User: The target is translation initiation factor IF-3 from Bacillus anthracis: MMINEQIRAREVRLVGANGDQLGIKSRNDALDLAANLNLDLVLVAPNAKPPVCRIMDYGKFRFEQQKKEKEQRKNQKVISMKEVRLSPTIDEHDFNTKLRNAIKFLEKGDKVKASIRFKGRAITHKEIGQRVLDRFSEACAEVSTIESKPKMEGRSMFLVLAPKNDK

The starting design is an 85-residue minibinder: SINFDDELYKALTKGEAQFFLYYTMKYIYEKMKEEGTLTKETAKKLYYNAFYQYMRYARVNGIPAEKAADEFEELFKKVKESVSQ

The two are predicted to dock like this:
Amino acid sequence: MMINEQIRAREVRLVGANGDQLGIKSRNDALDLAANLNLDLVLVAPNAKPPVCRIMDYGKFRFEQQKKEKEQRKNQKVISMKEVRLSPTIDEHDFNTKLRNAIKFLEKGDKVKASIRFKGRAITHKEIGQRVLDRFSEACAEVSTIESKPKMEGRSMFLVLAPKNDK
Amino acid sequence: SINFDDELYKALTKGEAQFFLYYTMKYIYEKMKEEGTLTKETAKKLYYNAFYQYMRYARVNGIPAEKAADEFEELFKKVKESVSQ
């Protein structure tokens, strides 16, 4: 952010230290008001007409901003998405194997993309794939929410499941 | 009282608007403690003033009201934690 003499706009809309509107001021009047309070003039909205400035302790503002950014990085969770591929004609054994894997991923906090690719004339029977994906999402309901309902993308149908208690 | 205009809100991202409001609430809260003017009543007035300002930001930026209210509650909680002893 530009501060004090770095601000070159001839007129500014001025916000006080308490967040109140002080009206439109000349650059020099705004600088004088900040200096008289032993605070800084800070350009907070350079593209506004007129530009918006605020009176504040810029050092303290920057310190709080950096502190908040560090806290957000520490709390940020890496989100991973795992793909589970199904056949429209999947048998019960393979279905349960894919389901167990999907549940494991969801319990770890990963998202699951469950997909079916239609080969040849199988694309004329999309309802079979829809039914498989509906069964799959239902079977995951205790550990997931549906983020994306089954939809087609080219020759593939897919849905996305999100874990229920992500932090 | 806090009174940001729509041009400032349009220039800020959601994260910036939240931080700007956080900083302002914290500044006012600390000033009231230093001056001995912090009461349950003055803290309540600050809460509602800041809530109104964030809901105005949300309206200008198309954020659903329920979502904005939840975001503000988290923001105010962080202010209180930051100013507690």

Where do they meet?

Advisor: All structures and binding effects here are computed predictions, not laboratory measurements. The binder's N-terminal loop lies along target Gly19 and Gln21. Its second helix crosses target strand residues Val44 and Arg54 and reaches a target helix carrying Lys60, Phe61 and Glu64. Each variant mutates the running best, initially this design, and is compared with it.

User: Classify the effect of K67I on binding as increased, decreased or unchanged.

Advisor: Predicted to be essentially unchanged. Binder position 67, in helix 4, makes no lasting contact with the target as either lysine or isoleucine. The mutation is not kept.

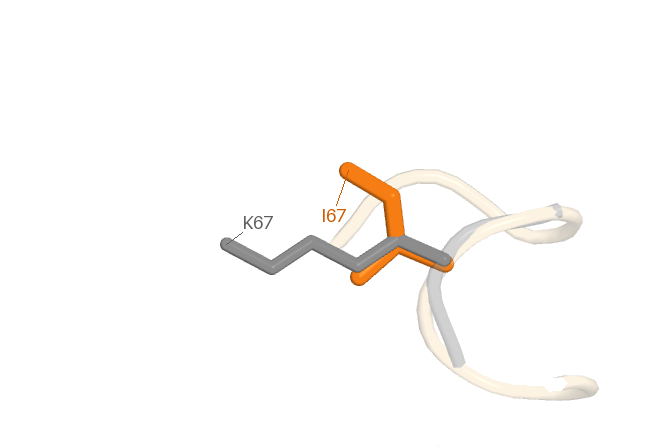
K67I, with the old side chain gray and the new one orange; target residues, blue in other close-ups, are too distant to draw. In every panel, a dashed line is a polar contact in that particular model; the text counts only contacts that most of the models share.

User: Would T24S, A65P and K78N disrupt binding?

Advisor: Yes, predicted binding is severely disrupted. Beforehand, binder Thr24 hydrogen-bonds to target Arg54, binder Lys78 sits near the like-charged target Lys68, and binder Ala65 is off the interface. The variant cannot be placed reliably. Proline may distort helix 4, but its effect is not isolated.

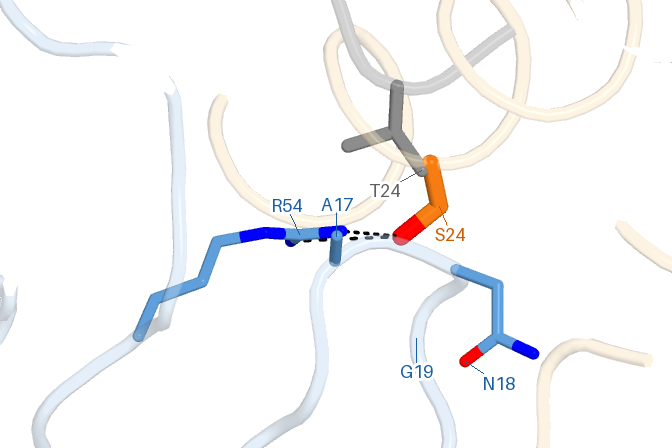
T24S, with target Ala17, Asn18, Gly19 and Arg54.

User: Are F20W, K26Y and I28D harmful or helpful?

Advisor: Very harmful, the prediction says. All three alter helix 2, where Phe20 rests against target Val44, Arg54 and Phe61, Lys26 forms a salt bridge with target Glu64, and Ile28 touches target Asn18. No dependable complex emerges. Extra bulk, a lost charge pair or a new charge could each be responsible.

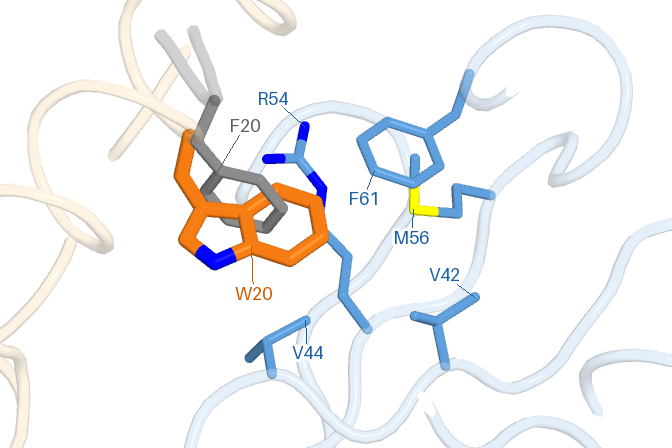
F20W, with target Val42, Val44, Arg54, Met56 and Phe61.

User: Is I28L with E30Y bad news for binding?

Advisor: Yes, it is predicted to be bad news. Tyrosine cannot reproduce the salt bridge from binder Glu30 to target Lys60, and leucine reshapes the side chain beside target Asn18. The variant's placement is too uncertain to show its new contacts, and the starting design stands.

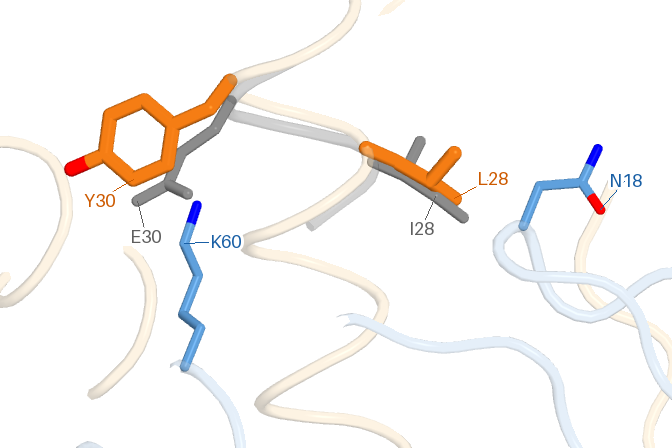
I28L and E30Y, with target Asn18 and Lys60.

User: Do Y9L and T24S leave binding increased, decreased or unchanged?

Advisor: Increased, by prediction, and this variant becomes the running best. Binder Ser24 hydrogen-bonds to the backbone of target Gly19, whereas threonine bonds to target Arg54. The binder shifts, bringing its Glu16 against target Ala45 and its Phe19 against target Met1 and Val44, while its Phe4 loses contact. Neither residue at binder position 9, in helix 1, engages the target. The credit cannot be divided between the mutations.

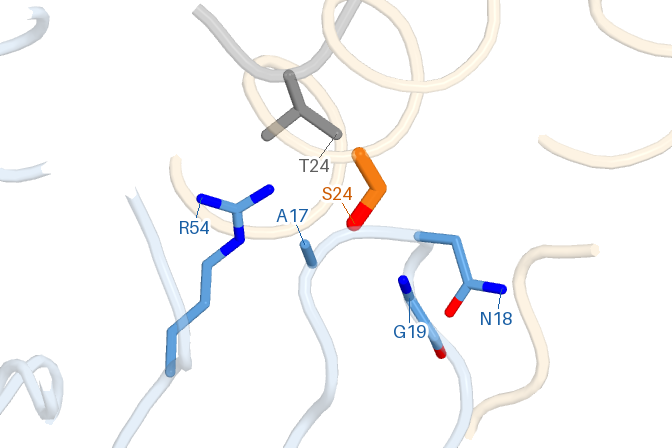
T24S, shown with target Ala17, Asn18, Gly19 and Arg54.

User: Would I2T disrupt binding?

Advisor: Yes, modelled binding weakens. Ile2, in the binder's opening loop, only grazes target Asn18 and Gly19, while threonine settles against target Asp20. The loop gains other contacts, but binder Asn3 loses its backbone hydrogen bond to target Gly19, and binder Leu8 leaves target Val52. The exchange seems a poor one.

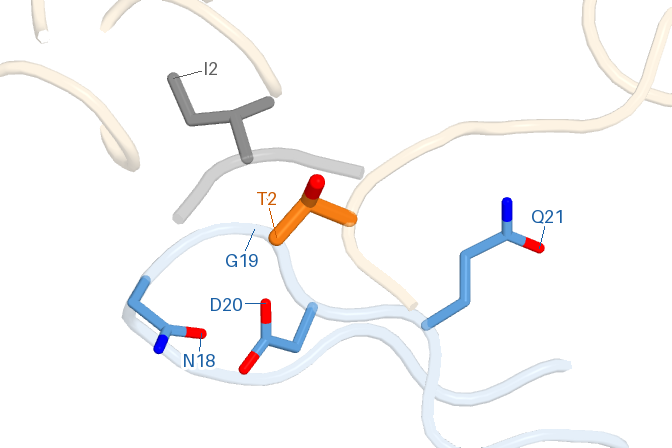
I2T, with target Asn18, Gly19, Asp20 and Gln21.

User: Are F20L, E35N and K77E harmful or helpful?

Advisor: Helpful, according to the prediction, so all three join the running best. Binder Leu20 keeps phenylalanine's contacts with target Val44 and Arg54 but gives up target Val15 and Val52. Binder Ile2 and Phe4 now meet target Gly19. Positions 35 and 77, in binder helices 2 and 4, remain off the interface. The smaller leucine may let the binder seat better, though it is not tested alone.

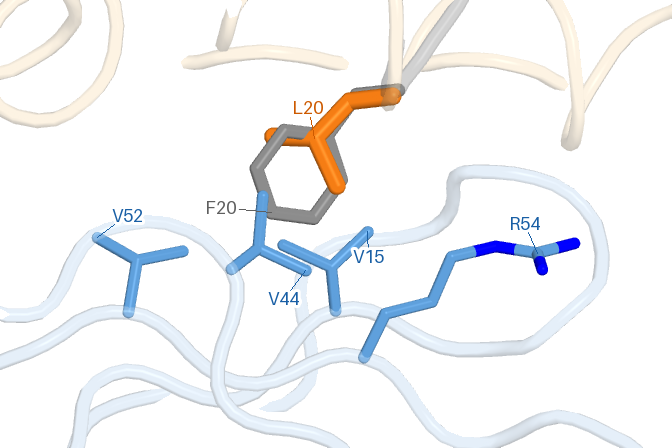
F20L, with the old binder laid onto the new pose beside target Val15, Val44, Val52 and Arg54.

User: Is F19M bad news for binding?

Advisor: Yes, bad news for predicted binding. Binder Phe19, in helix 2, spans target Met1, Val44, Met56 and Phe61, and methionine retains only the first two. A flexible chain probably fills this hydrophobic patch less well than a broad aromatic ring.

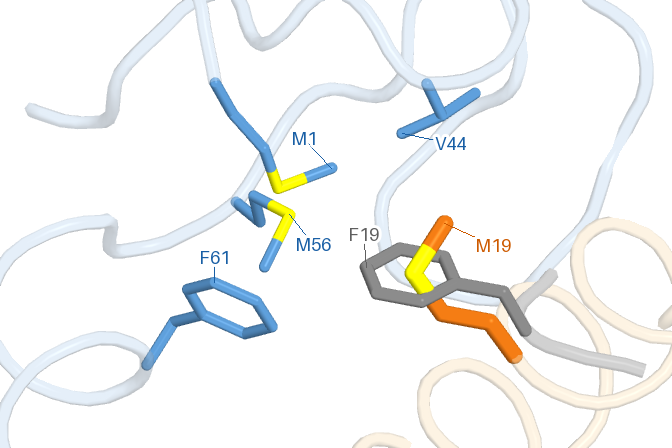
F19M, with target Met1, Val44, Met56 and Phe61.

User: Classify the effect of A11R with E71D on binding.

Advisor: Slightly decreased, as computed. Binder Ala11, in helix 1, just brushes target Ala48. Arginine reaches target Lys49, where repulsion between positive charges may offset the added contact. The binder's opening loop also rearranges, while its position 71 stays clear of the target.

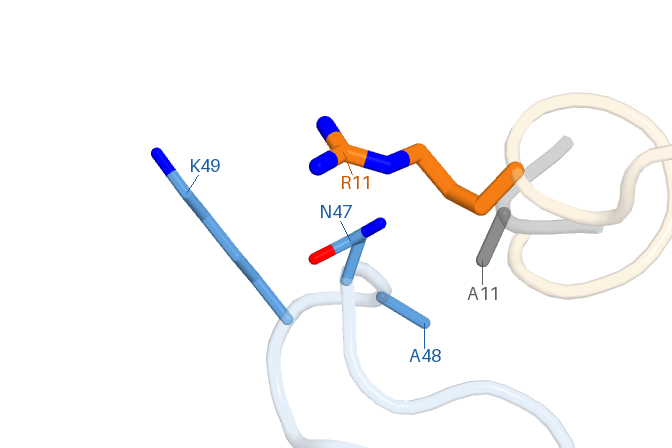
A11R, with target Asn47, Ala48 and Lys49.

User: Would F4T and L12W disrupt binding?

Advisor: Yes, severe disruption is predicted. Both are binder loop positions: Phe4 lies against target Gly19, and Leu12 lightly touches target Ala45 and Val52. Removing one ring could cost packing and adding another could cause crowding, but there is no trustworthy arrangement in which to check either idea.

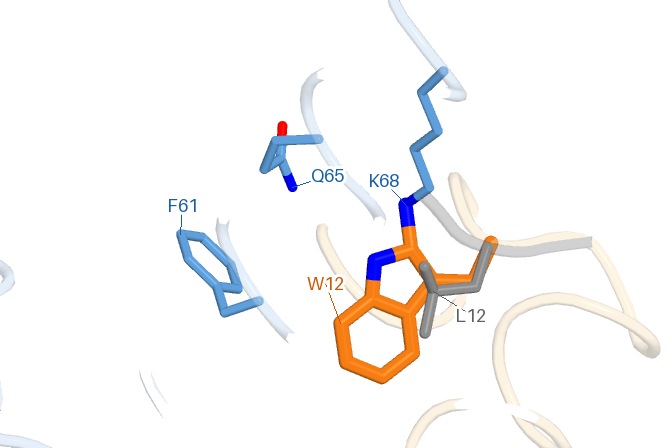
L12W, with the old binder laid onto the new pose beside target Phe61, Gln65 and Lys68.

User: Is N3Q harmful or helpful?

Advisor: Neither, apparently, in the prediction. Binder position 3 holds target Gly19 through a backbone-to-backbone hydrogen bond, which glutamine preserves. That probably explains the tolerance. The running best keeps asparagine.

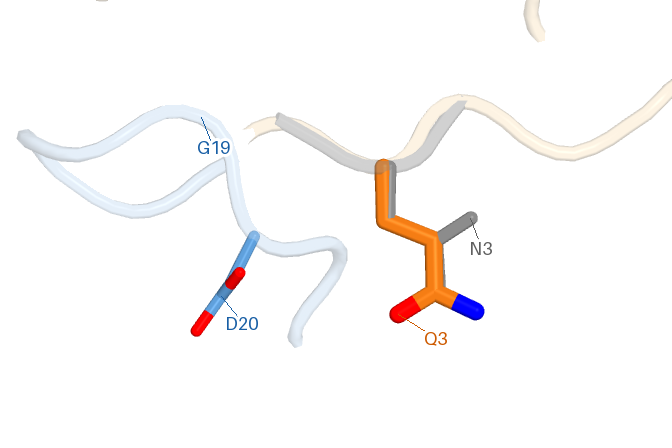
N3Q, with target Gly19 and Asp20.

User: Are S1H, F19L and K26H bad news?

Advisor: Yes, very bad news for modelled binding. Binder Leu19, like methionine, loses target Met56 and Phe61. Binder His26 gives up the salt bridge to target Glu64, and the bridge from binder Glu30 to target Lys60 also disappears. Binder position 1 stays peripheral. A looser hold on the target helix is a plausible cause, despite new hydrogen bonds to target Lys67 and Lys68.

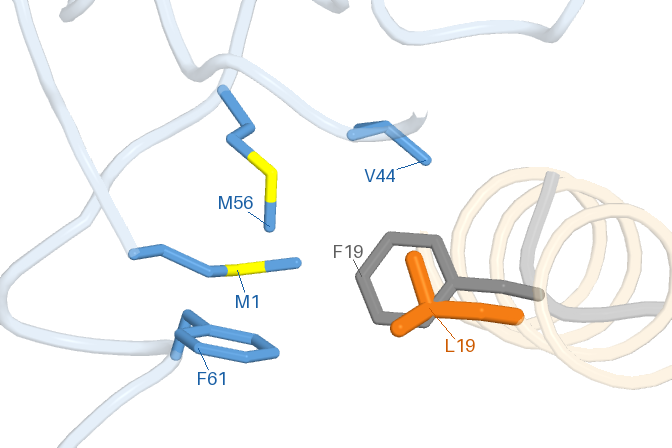
F19L, with target Met1, Val44, Met56 and Phe61.

User: Does Y27I leave binding increased, decreased or unchanged?

Advisor: Greatly decreased, by prediction. Binder Tyr27, in helix 2, covers target Ala17 and Asn18, while isoleucine reaches only Ala17. Hydrogen bonds from binder Asn3 to target Gly19 and from binder Tyr23 to target Arg54 vanish too. Although other contacts form, the large ring seems to help position the binder against this loop.

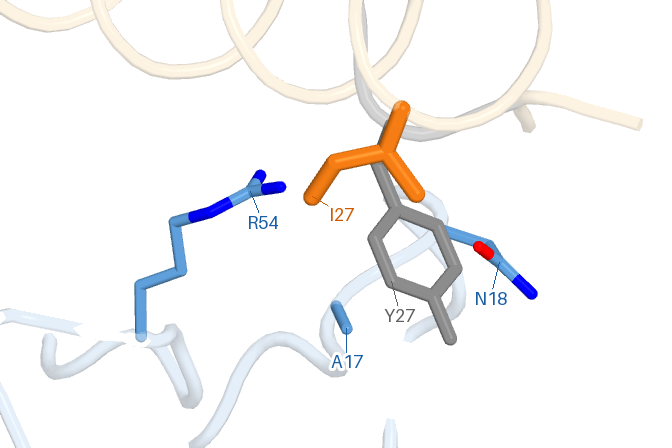
Y27I, with target Ala17, Asn18 and Arg54.

User: Would S24T disrupt binding?

Advisor: No, predicted binding looks undisturbed. Restoring the binder's threonine trades the hydrogen bond to target Gly19 for one to target Arg54 and adds contact with target Asn18. Either small hydroxyl residue seems to serve here, which cautions against crediting serine alone for the earlier gain. Serine stays.

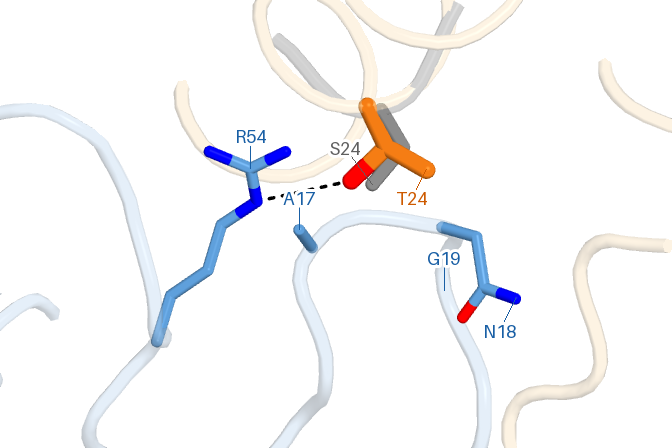
S24T, with target Ala17, Asn18, Gly19 and Arg54.

User: Is F51R harmful or helpful?

Advisor: Helpful, the computation indicates, and it enters the running best. Binder position 51, in helix 3, has no persistent contact with the target before or after, so the contacts do not explain the gain. An effect on the binder's own fold or surface is possible.

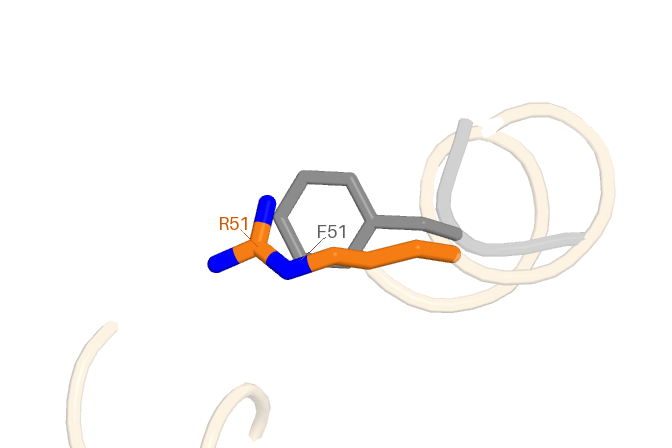
F51R, with no target residue near enough to draw.

User: Is N3K with I28V bad news?

Advisor: No, it is predicted to be neither good nor bad, and it is not kept. Binder Lys3 preserves the backbone bond to target Gly19 and also pairs with the backbone of target Gln21. Binder Val28, though smaller than isoleucine, still reaches target Asn18.

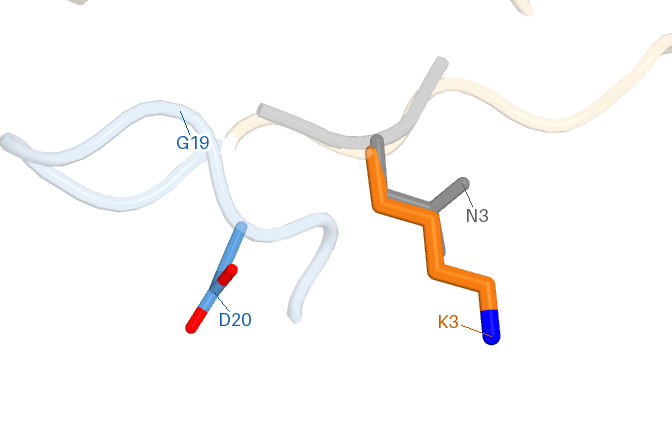
N3K, with target Gly19 and Asp20.

User: Classify the effect of I28H on binding.

Advisor: About unchanged, as modelled. Histidine keeps the contact with target Asn18 and adds a hydrogen bond to its backbone, but binder Ser24 loses its bond to target Gly19. Gains and losses may cancel. Isoleucine remains.

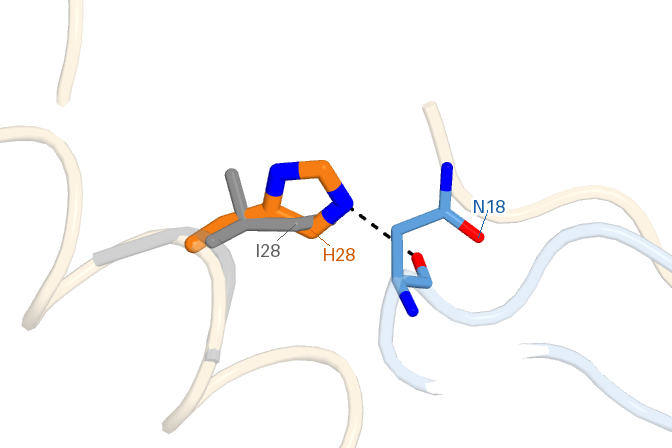
I28H, with target Asn18.

User: Would I2Q and E30Y disrupt binding?

Advisor: Yes, computed binding falls sharply. Binder Gln2 only skims target Gly19, against which isoleucine rests, and binder Asn3 loses its backbone bond there. Binder Tyr30 replaces the salt bridge to target Lys60 with a glancing contact. Both variants containing E30Y do badly, suggesting that the charge matters, but neither isolates it.

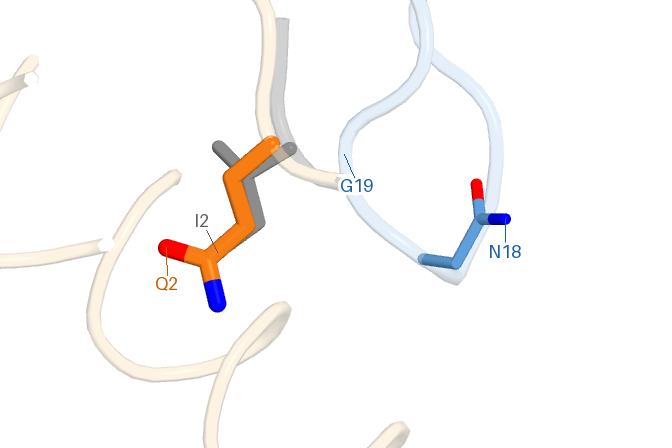
I2Q, with target Asn18 and Gly19.

User: Is Y27V harmful or helpful?

Advisor: Harmful, going by the prediction. Binder Val27 hardly reaches target Ala17 and Asn18, which tyrosine covers. As with isoleucine, a short branched side chain appears unable to stand in for the ring.

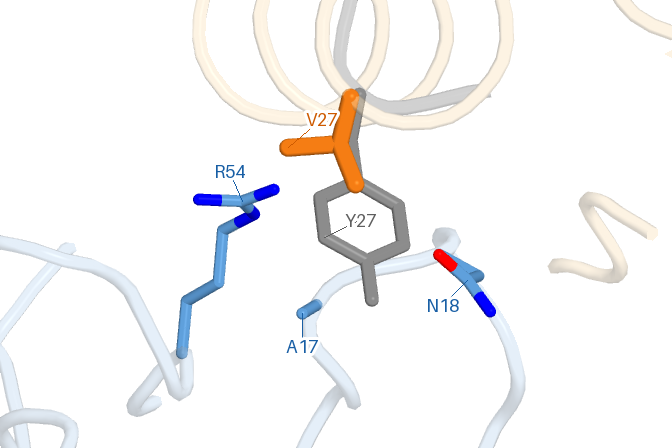
Y27V, with target Ala17, Asn18 and Arg54.

User: Which design is best overall?

Advisor: The one carrying Y9L, F20L, T24S, E35N, F51R and K77E, which is predicted to bind far better than the start, with a confidently modelled interface. Its sequence is: SINFDDELLKALTKGEAQFLLYYSMKYIYEKMKENGTLTKETAKKLYYNARYQYMRYARVNGIPAEKAADEFEELFEKVKESVSQ

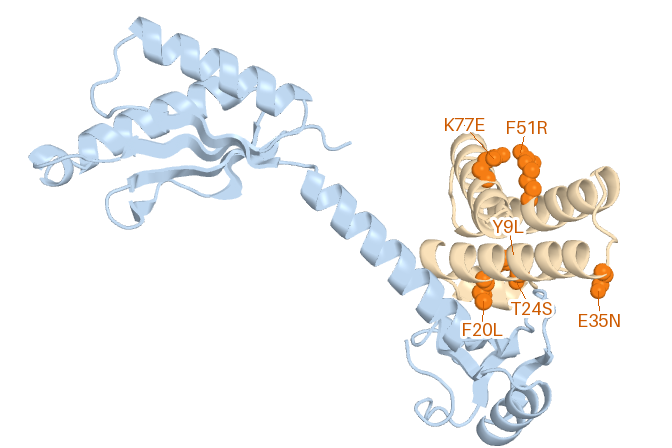
The final complex, with the target pale blue, the binder pale orange and side chains that differ from the start as orange spheres.

User: What does this target want from a binder?

Advisor: The predictions favor a helix with a hydrophobic center and charged partners alongside. Binder position 19 prefers an aromatic ring that spans target Met1, Val44, Met56 and Phe61, and position 27 prefers tyrosine over target Ala17 and Asn18. Leucine suffices at binder position 20, against target Val44 and Arg54. Binder Lys26 and Glu30 complement target Glu64 and Lys60, though the evidence for both comes from combined mutations. Binder Tyr23 meets target Arg54 and Phe61, and binder Asp5 and Leu8 meet target Arg13 and Gln21, but no variant tests these three.

Along the target loop, the predictions favor keeping the backbone bond from binder position 3 to target Gly19, with isoleucine at position 2 and serine or threonine at 24. Binder positions 3 and 28 accept several side chains. The changes to avoid are non-aromatic replacements at 19, short branched residues at 27 and, more tentatively, polar residues at 2, loss of either salt bridge to the target helix, and a positive charge beside target Lys49.